# Reading a Minibinder's Interface with a GNAT Acetyltransferase

A phenylalanine sits on a loop of our target, a GNAT family N-acetyltransferase from Actinomycetes, offering its aromatic ring to a 64-residue helical minibinder. Nothing here rests on measurement: every structure and every effect on binding is computed.

Target sequence: MTTTTRSEDRNRDEGDNGKENSDDGYEIDTDPGRLDIDLVHHWLSTDAFWALGRSRDTVERSIGGSLNFGVYGPDGGQVAYARVVTDRATFAWLCDVYVAPAHRGRGLGARLASAVRDHLAPYELKRTMLATVDAHELYAKVGFVPVPDPELLMILSRER

Starting binder: QKLSKAIKKEEKKLLKPLLRKLYKKYKKKGKSDKYFTSLVMAIGVASDLEDSDIEEVIEEVINE

Modelled complex:
């Protein structure tokens, strides 16, 4: 789970953490019926290095099992996406954060991550987790911190 | 999902420079190769690449 180009997301989140203010016409919405699934599949399968070649079926199943965030531009077209895997009770995992190239450099990535944090706040989760190779500063602004010791994280690989 | 050989090759090509940049960062901070490997494998949970493919890129980066 990673983000797009972090150096292009410089807009500051202004106002309280409970709601995004749409000064420039962007709107963030969790209604899965509003998602442009063809577009999300295209973005992830062709332009997200962590998800190249992801099948349409996999994208649809992941949407169905997750809390989904879309960002919509002034003309109503979808311009970004984020996905949260959560039981809404104990923890969450933030992943598949993608901002369309034409809309980068406007702080949408940080704004989207802040909206995720604020949306999850009423659930009082112990923690929300993510992994990133290139967007550490973006998520630090939202309040994420590195794990203290990566060896505390264990994996079970399908291959093994 | 099962990735084709061509998709795996392209994904590794995109991943390697990102891991090279990350490795240089942690090497400057005095972190071990083991620390770097553990961190990247945890990040790999979010990637559709198989773990063996990710391990291959890690080894290539460390041994440059």
């Amino acid at each position: 789970m990673t983000t797009t180009t972090r150096s292009e997301d410089r807009n500051r989140d202004e106002g309280d953490n409970g709601k995004e203010n749409s000064d420039d016409g962007y709107e963030i919405d969790t209604d899965p019926g509003r998602l442009d699934i063809d577009l999300v599949h295209h973005w992830l399968s062709t332009d997200a290095f962590w998800a190249l070649g992801r099948s349409r079926d996999t994208v649809e199943r992941s949407i169905g099992g997750s809390l989904n965030f879309g960002v919509y531009g002034p003309d109503g077209g979808q311009v970004a996406y984020a996905r949260v895997v959560t039981d809404r009770a104990t923890f969450a995992w933030l992943c598949d954060v993608y901002v369309a190239p034409a809309h980068r450099g406007r702080g949408l990535g940080a704004r989207l991550a802040s909206a995720v944090r604020d949306h999850l706040a009423p659930y009082e989760l112990k923690r929300t987790m993510l992994a990133t190779v290139d967007a550490h500063e973006l998520y630090a602004k939202v309040g994420f911190v590195p794990v203290p010791d990566p060896e505390l994280l264990m994996i079970l690989s399908r291959e093994r | 999902q099962k990735l084709s050989k061509a998709i795996k090759k392209e994904e590794k090509k995109l991943l390697k420079p990102l891991l090279r940049k990350l490795y240089k960062k942690y090497k400057k901070k005095g972190k071990s190769d083991k620390y770097f490997t553990s961190l990247v494998m945890a990040i790999g949970v979010a990637s559709d690449l198989e773990d063996s493919d990710i391990e291959e890129v890690i080894e290539e980066v460390i041994n440059e």

Each mutant is made from, and compared with, the best design so far, which we call the template.

## The third helix and the target's tail

Q: Is binding to the target preserved in the E55M mutant?

A: Yes, predicted binding is essentially preserved, and the template stays. Glu55, in the binder's third helix, forms a salt bridge with target Arg160, whereas methionine finds no lasting partner. That bridge seems to contribute little.

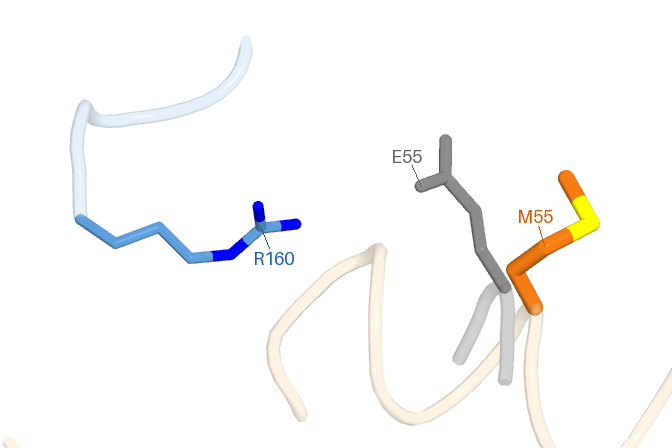
E55M beside target Arg160, with the old side chain gray, the new one orange and the target blue. In every panel, a dashed line is a polar contact in that particular model; the discussion ignores those that don't recur across predictions.

## The first helix and the aromatic loop

Q: How does E11M compare with the template in affinity?

A: It is predicted to outperform the template, and replaces it. In the first helix, Glu11 lies against target Phe49 and Leu52, while methionine lies against target Trp50 and Leu52. A flexible nonpolar chain probably suits this greasy surface better than a carboxylate.

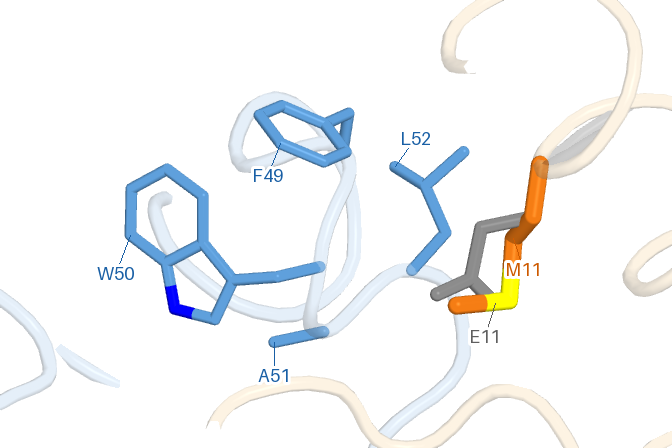
E11M with target Phe49, Trp50, Ala51 and Leu52.

Q: Imagine a binder that differs from the template only by L18K. How would its affinity compare?

A: Far lower, by prediction. Binder Leu18 rests on target Phe49, Val133 and Asp134, and with lysine there the binder cannot be placed reliably. The cost of burying a charge in a largely nonpolar patch is a likely reason.

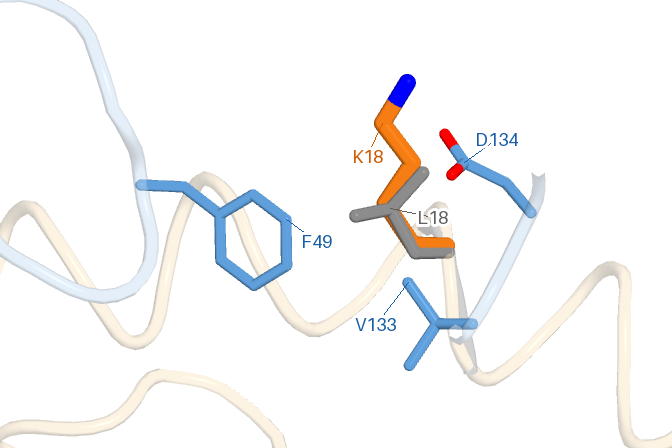
L18K laid onto the template's pose, near target Phe49, Val133 and Asp134.

## The second helix and the loop beyond it

Q: Is binding preserved with Y35M?

A: No, predicted binding is reduced. Tyr35, in the binder's second helix, leans on target Pro150. Methionine keeps no steady contact, and the binder sits differently. Aromatic rings stack well on proline, so this one may help set the binder's orientation.

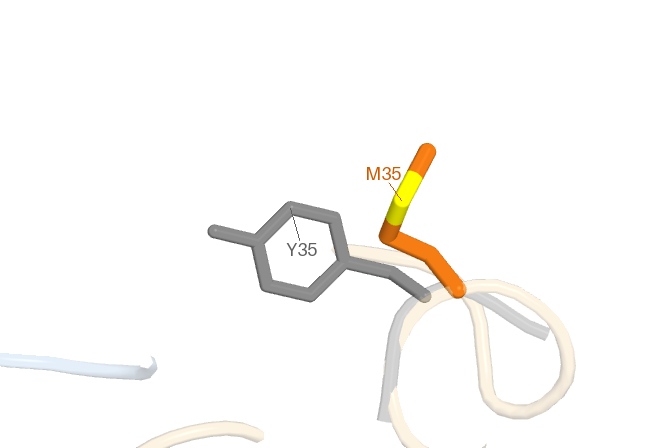
Y35M, with the old binder laid onto the new pose.

Q: Where does D48Y stand against the template?

A: It falls far short in predicted affinity. Asp48, in the binder's loop, pairs backbone to backbone with target Trp50 and forms a salt bridge with target Arg54. Tyrosine leaves the binding position uncertain, perhaps through lost charge, added bulk or both.

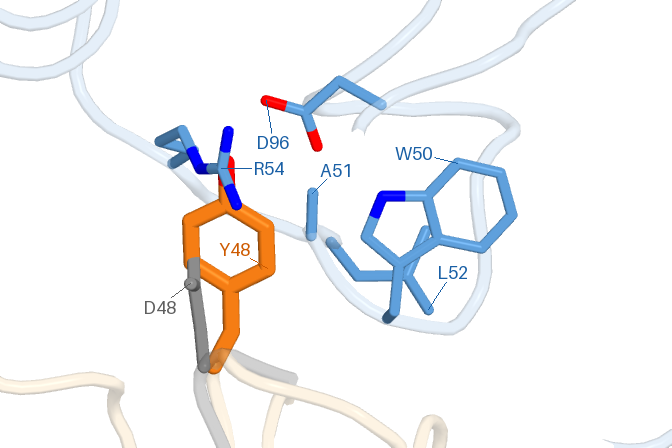
D48Y laid onto the template's pose, near target Trp50, Arg54 and Asp96.

Q: Suppose we make Q1H, A46L and E50Q together. What happens to affinity?

A: It is predicted to drop. At the binder's tip, His1 loses glutamine's hydrogen bonds to target Gly53, Ser55 and Thr58. In the binder's loop, Leu46 reaches target Met1 and Ala131, while Gln50 gives up the salt bridge to target Arg158. We cannot blame any single substitution.

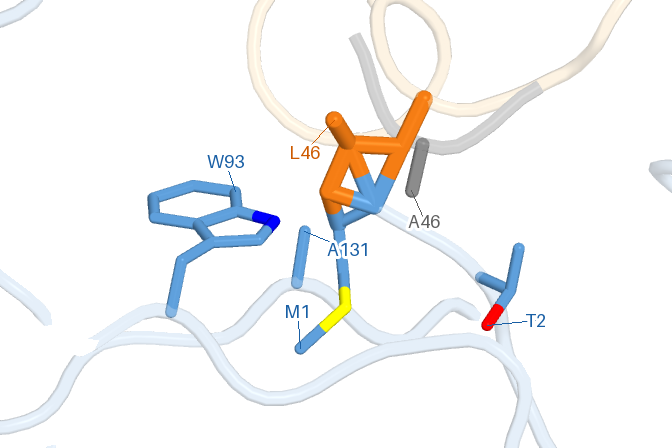
A46L with target Met1, Thr2, Trp93 and Ala131.

## Around target Leu52 and along the tail

Q: Does binding hold up in M11R?

A: Yes, it is modelled as essentially unchanged, and we keep Met11. Arginine gives up target Trp50 but still lies along target Leu52 and hydrogen-bonds to its backbone. Its long, flexible stem may stand in for methionine.

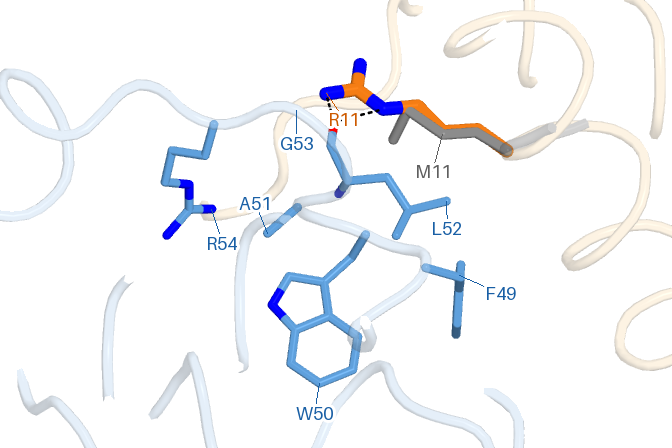
M11R beside the target loop from Phe49 to Arg54.

Q: How does E50H measure up to the template?

A: It falls short in the prediction. Histidine trades binder Glu50's salt bridge with target Arg158 for hydrogen bonds to that arginine and its neighbor Glu159. An acid appears preferable here, despite the like charge nearby.

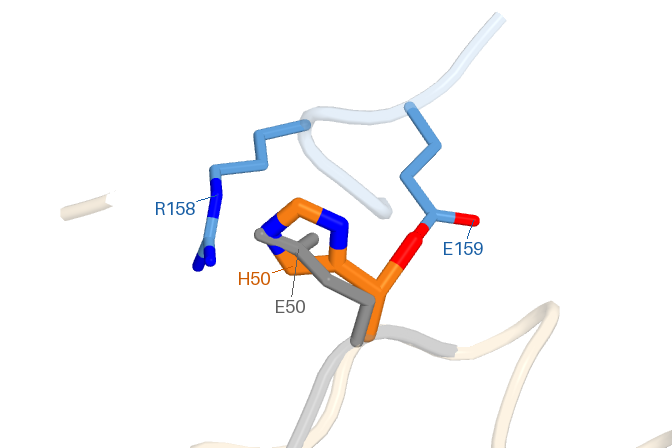
E50H with target Arg158 and Glu159.

Q: Picture the template with only L14R changed. How would its affinity compare?

A: Predicted affinity is higher, and this becomes the template. Leu14, in the first helix, touches only target Phe49. Arginine keeps that contact, reaches target Leu52, and engages target Asp47 through a salt bridge and a backbone hydrogen bond. Its stem plausibly does leucine's job while its tip serves the polar rim.

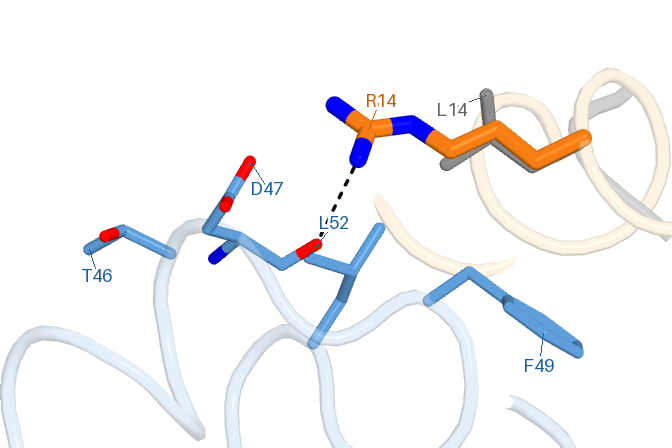
L14R with target Thr46, Asp47, Phe49 and Leu52.

Q: Is binding preserved when L18R, D48Q and D51F come together?

A: No, computed binding is reduced. Binder Arg18 stays on target Phe49 and Val133 and forms a salt bridge with target Asp134. Binder Gln48 keeps its backbone pairing but exchanges the salt bridge to target Arg54 for a hydrogen bond. Binder Phe51 covers target Ile155 and Ser157, losing aspartate's hydrogen bond to that serine. The new contacts look reasonable, and they do not reveal which substitution costs affinity.

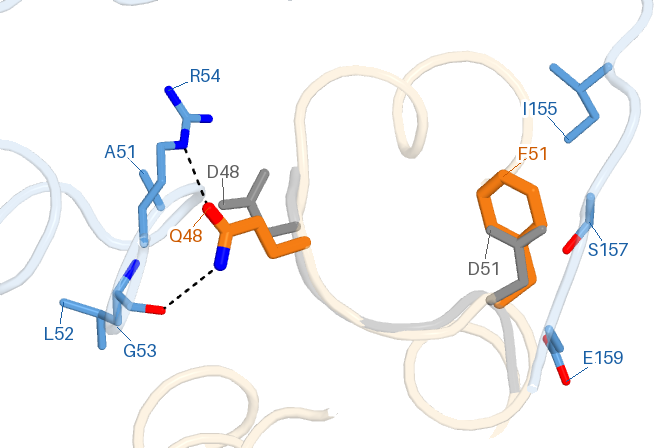
D48Q and D51F with target Leu52, Arg54, Ile155, Ser157 and Glu159.

## Facing target Trp93, Pro150 and Val133

Q: How does A46D compare with the template?

A: The two match closely in predicted affinity, so Ala46 stays. This binder loop alanine only grazes target Trp50 and Ala131, while aspartate touches and hydrogen-bonds to target Trp93. The new bond may merely repay the cost of stripping water from a carboxylate.

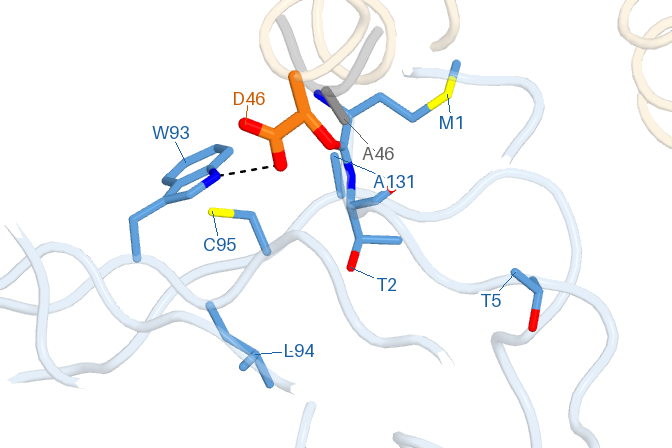
A46D with target Trp93, Cys95 and Ala131.

Q: Imagine changing only L39S. Where would affinity go?

A: Up, by prediction, and the substitution is carried forward. Leu39, in the second helix, presses on target Pro150, which serine hardly brushes. Binder Ala42 also leaves target Leu153. The contacts do not explain this gain.

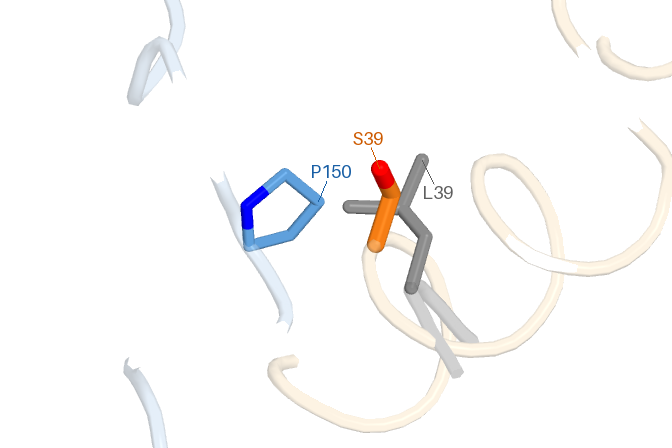
L39S beside target Pro150.

Q: Is binding preserved if L18K is made in this newer template?

A: No, predicted binding is greatly reduced. Leucine's fit against target Phe49, Val133 and Asp134 again gives way to a complex with no dependable arrangement. Seeing this in two backgrounds strengthens the inference that the patch prefers a nonpolar partner.

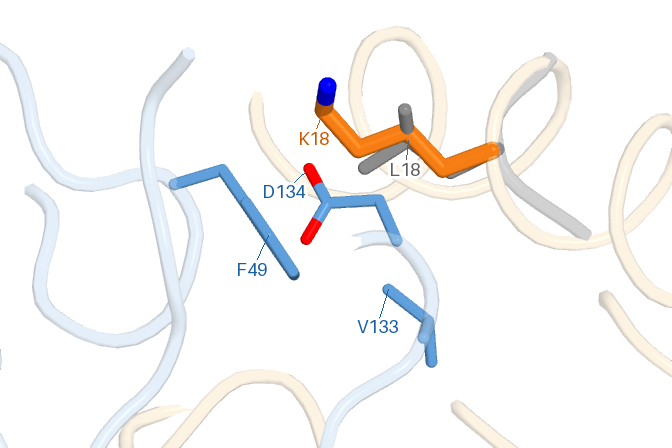
L18K overlaid on the template's pose, with target Phe49, Val133 and Asp134.

## Around target Trp50 and Arg54

Q: How does S47V fare against the template?

A: Its modelled affinity falls short. Ser47, in the binder's loop, only skims target Trp50, and valine settles against it. Elsewhere, binder Gln1 loses a hydrogen bond to target Gly53. Closer packing is apparently not enough, and a branched side chain may suit this loop's shape poorly.

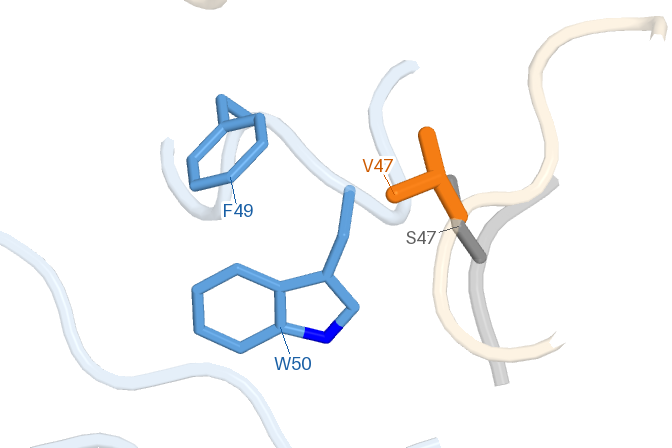
S47V with target Phe49 and Trp50.

Q: Consider a mutant carrying M11F, A46I and D48L. How would its affinity compare?

A: It is predicted to be far lower. Binder Phe11 adds contact with target Phe49, but binder Ile46 loses the contacts that alanine now makes with target Arg54 and Cys95. Binder Leu48 still touches Arg54, without the salt bridge or the backbone pairing to target Trp50. The loop's losses are plausible culprits, though no substitution is isolated.

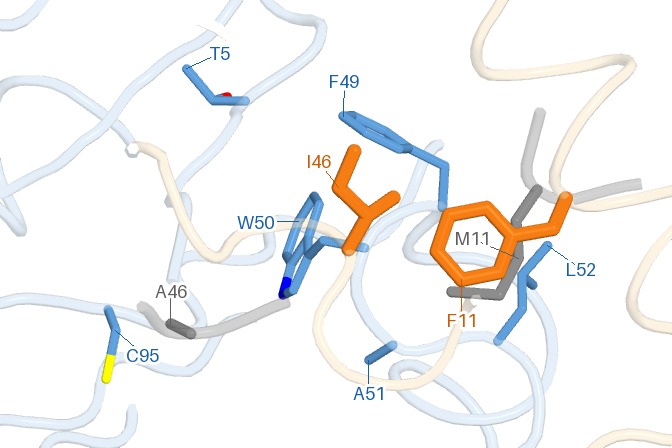
M11F and A46I with target Phe49, Trp50, Leu52 and Cys95.

Q: Is binding preserved with L19A, D48E and E50D combined?

A: Preserved and improved, in the prediction, and all three enter the template. Binder Glu48 keeps its backbone pairing with target Trp50 and bridges to target Arg160 as well as Arg54. Binder Ala19 lets go of target Val133, and binder Asp50 loses the bridge to target Arg158. Glutamate's longer reach may outweigh those losses, but the credit belongs to the set.

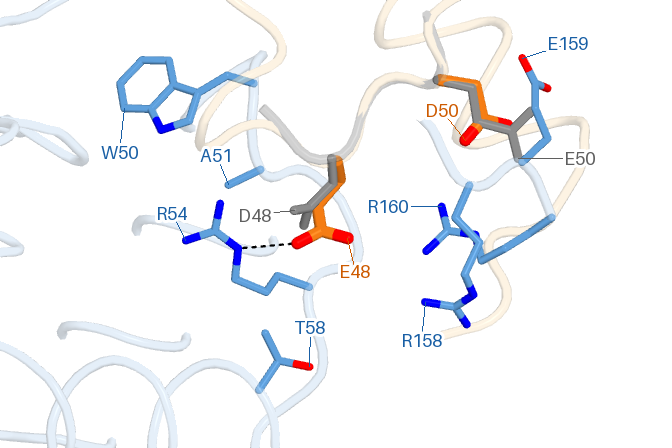
D48E and E50D with target Trp50, Arg54, Arg158, Glu159 and Arg160.

Q: Where does M11I stand relative to the template?

A: Far below it in computed affinity. Isoleucine keeps methionine's contact with target Leu52 and adds target Phe49, while binder Leu49 loses its own contact with that ring. Since methionine and arginine both serve here, branching close to the backbone may be the trouble.

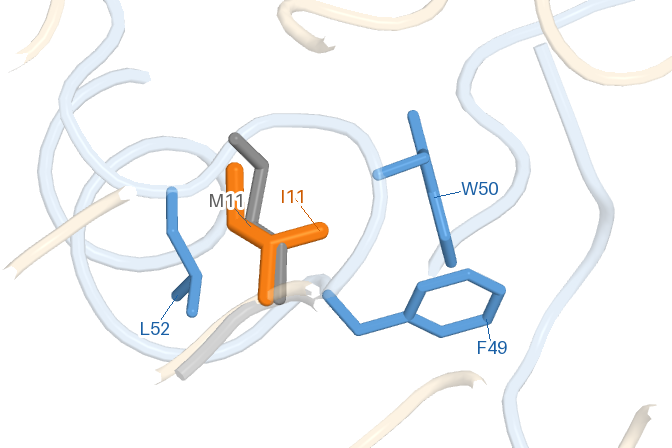
M11I with target Phe49, Trp50 and Leu52.

## The rim at target Glu151

Q: Imagine reversing a charge with K34E. How would affinity compare?

A: It is predicted to be roughly unchanged, and Lys34 stays. This lysine, in the binder's second helix, forms a salt bridge with target Glu151, which glutamate scarcely touches. The pair probably adds little, as is common for charges exposed to water.

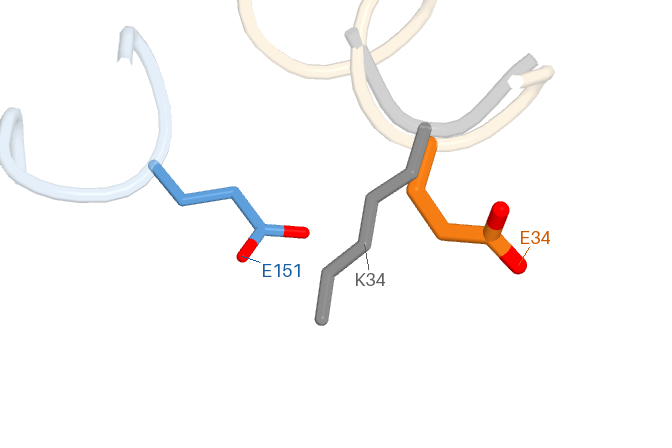
K34E beside target Glu151.

## The whole interface

The best design carries E11M, L14R, L19A, L39S, D48E and E50D, and its predicted binding is far better than that of the start.

Its sequence: QKLSKAIKKEMKKRLKPLARKLYKKYKKKGKSDKYFTSSVMAIGVASELDDSDIEEVIEEVINE

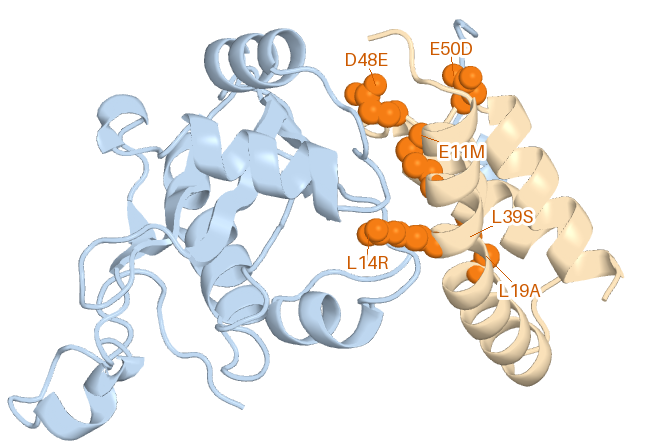
The final complex, with the target pale blue, the binder pale orange and the side chains that differ from the start as orange spheres.

So what does this target want? On the binder's first helix, the predictions favor Leu18 against target Phe49 and Val133, a long, flexible, non-acidic side chain at position 11, and Arg14 reaching across to target Asp47. On the second helix, they favor Tyr35 against target Pro150 and, for unclear reasons, serine over leucine at 39.

In the binder's loop, they favor an acid at 48, whose backbone pairs with target Trp50 while its charge meets target Arg54. Around it they prefer alanine or aspartate at 46, serine at 47 and an acid at 50. The salt bridges from binder positions 34 and 55 appear dispensable.

The predictions argue against lysine at binder position 18, isoleucine at 11, methionine at 35, valine at 47, and trading away the acid at 48 or 50, even when the replacement seems to make new contacts.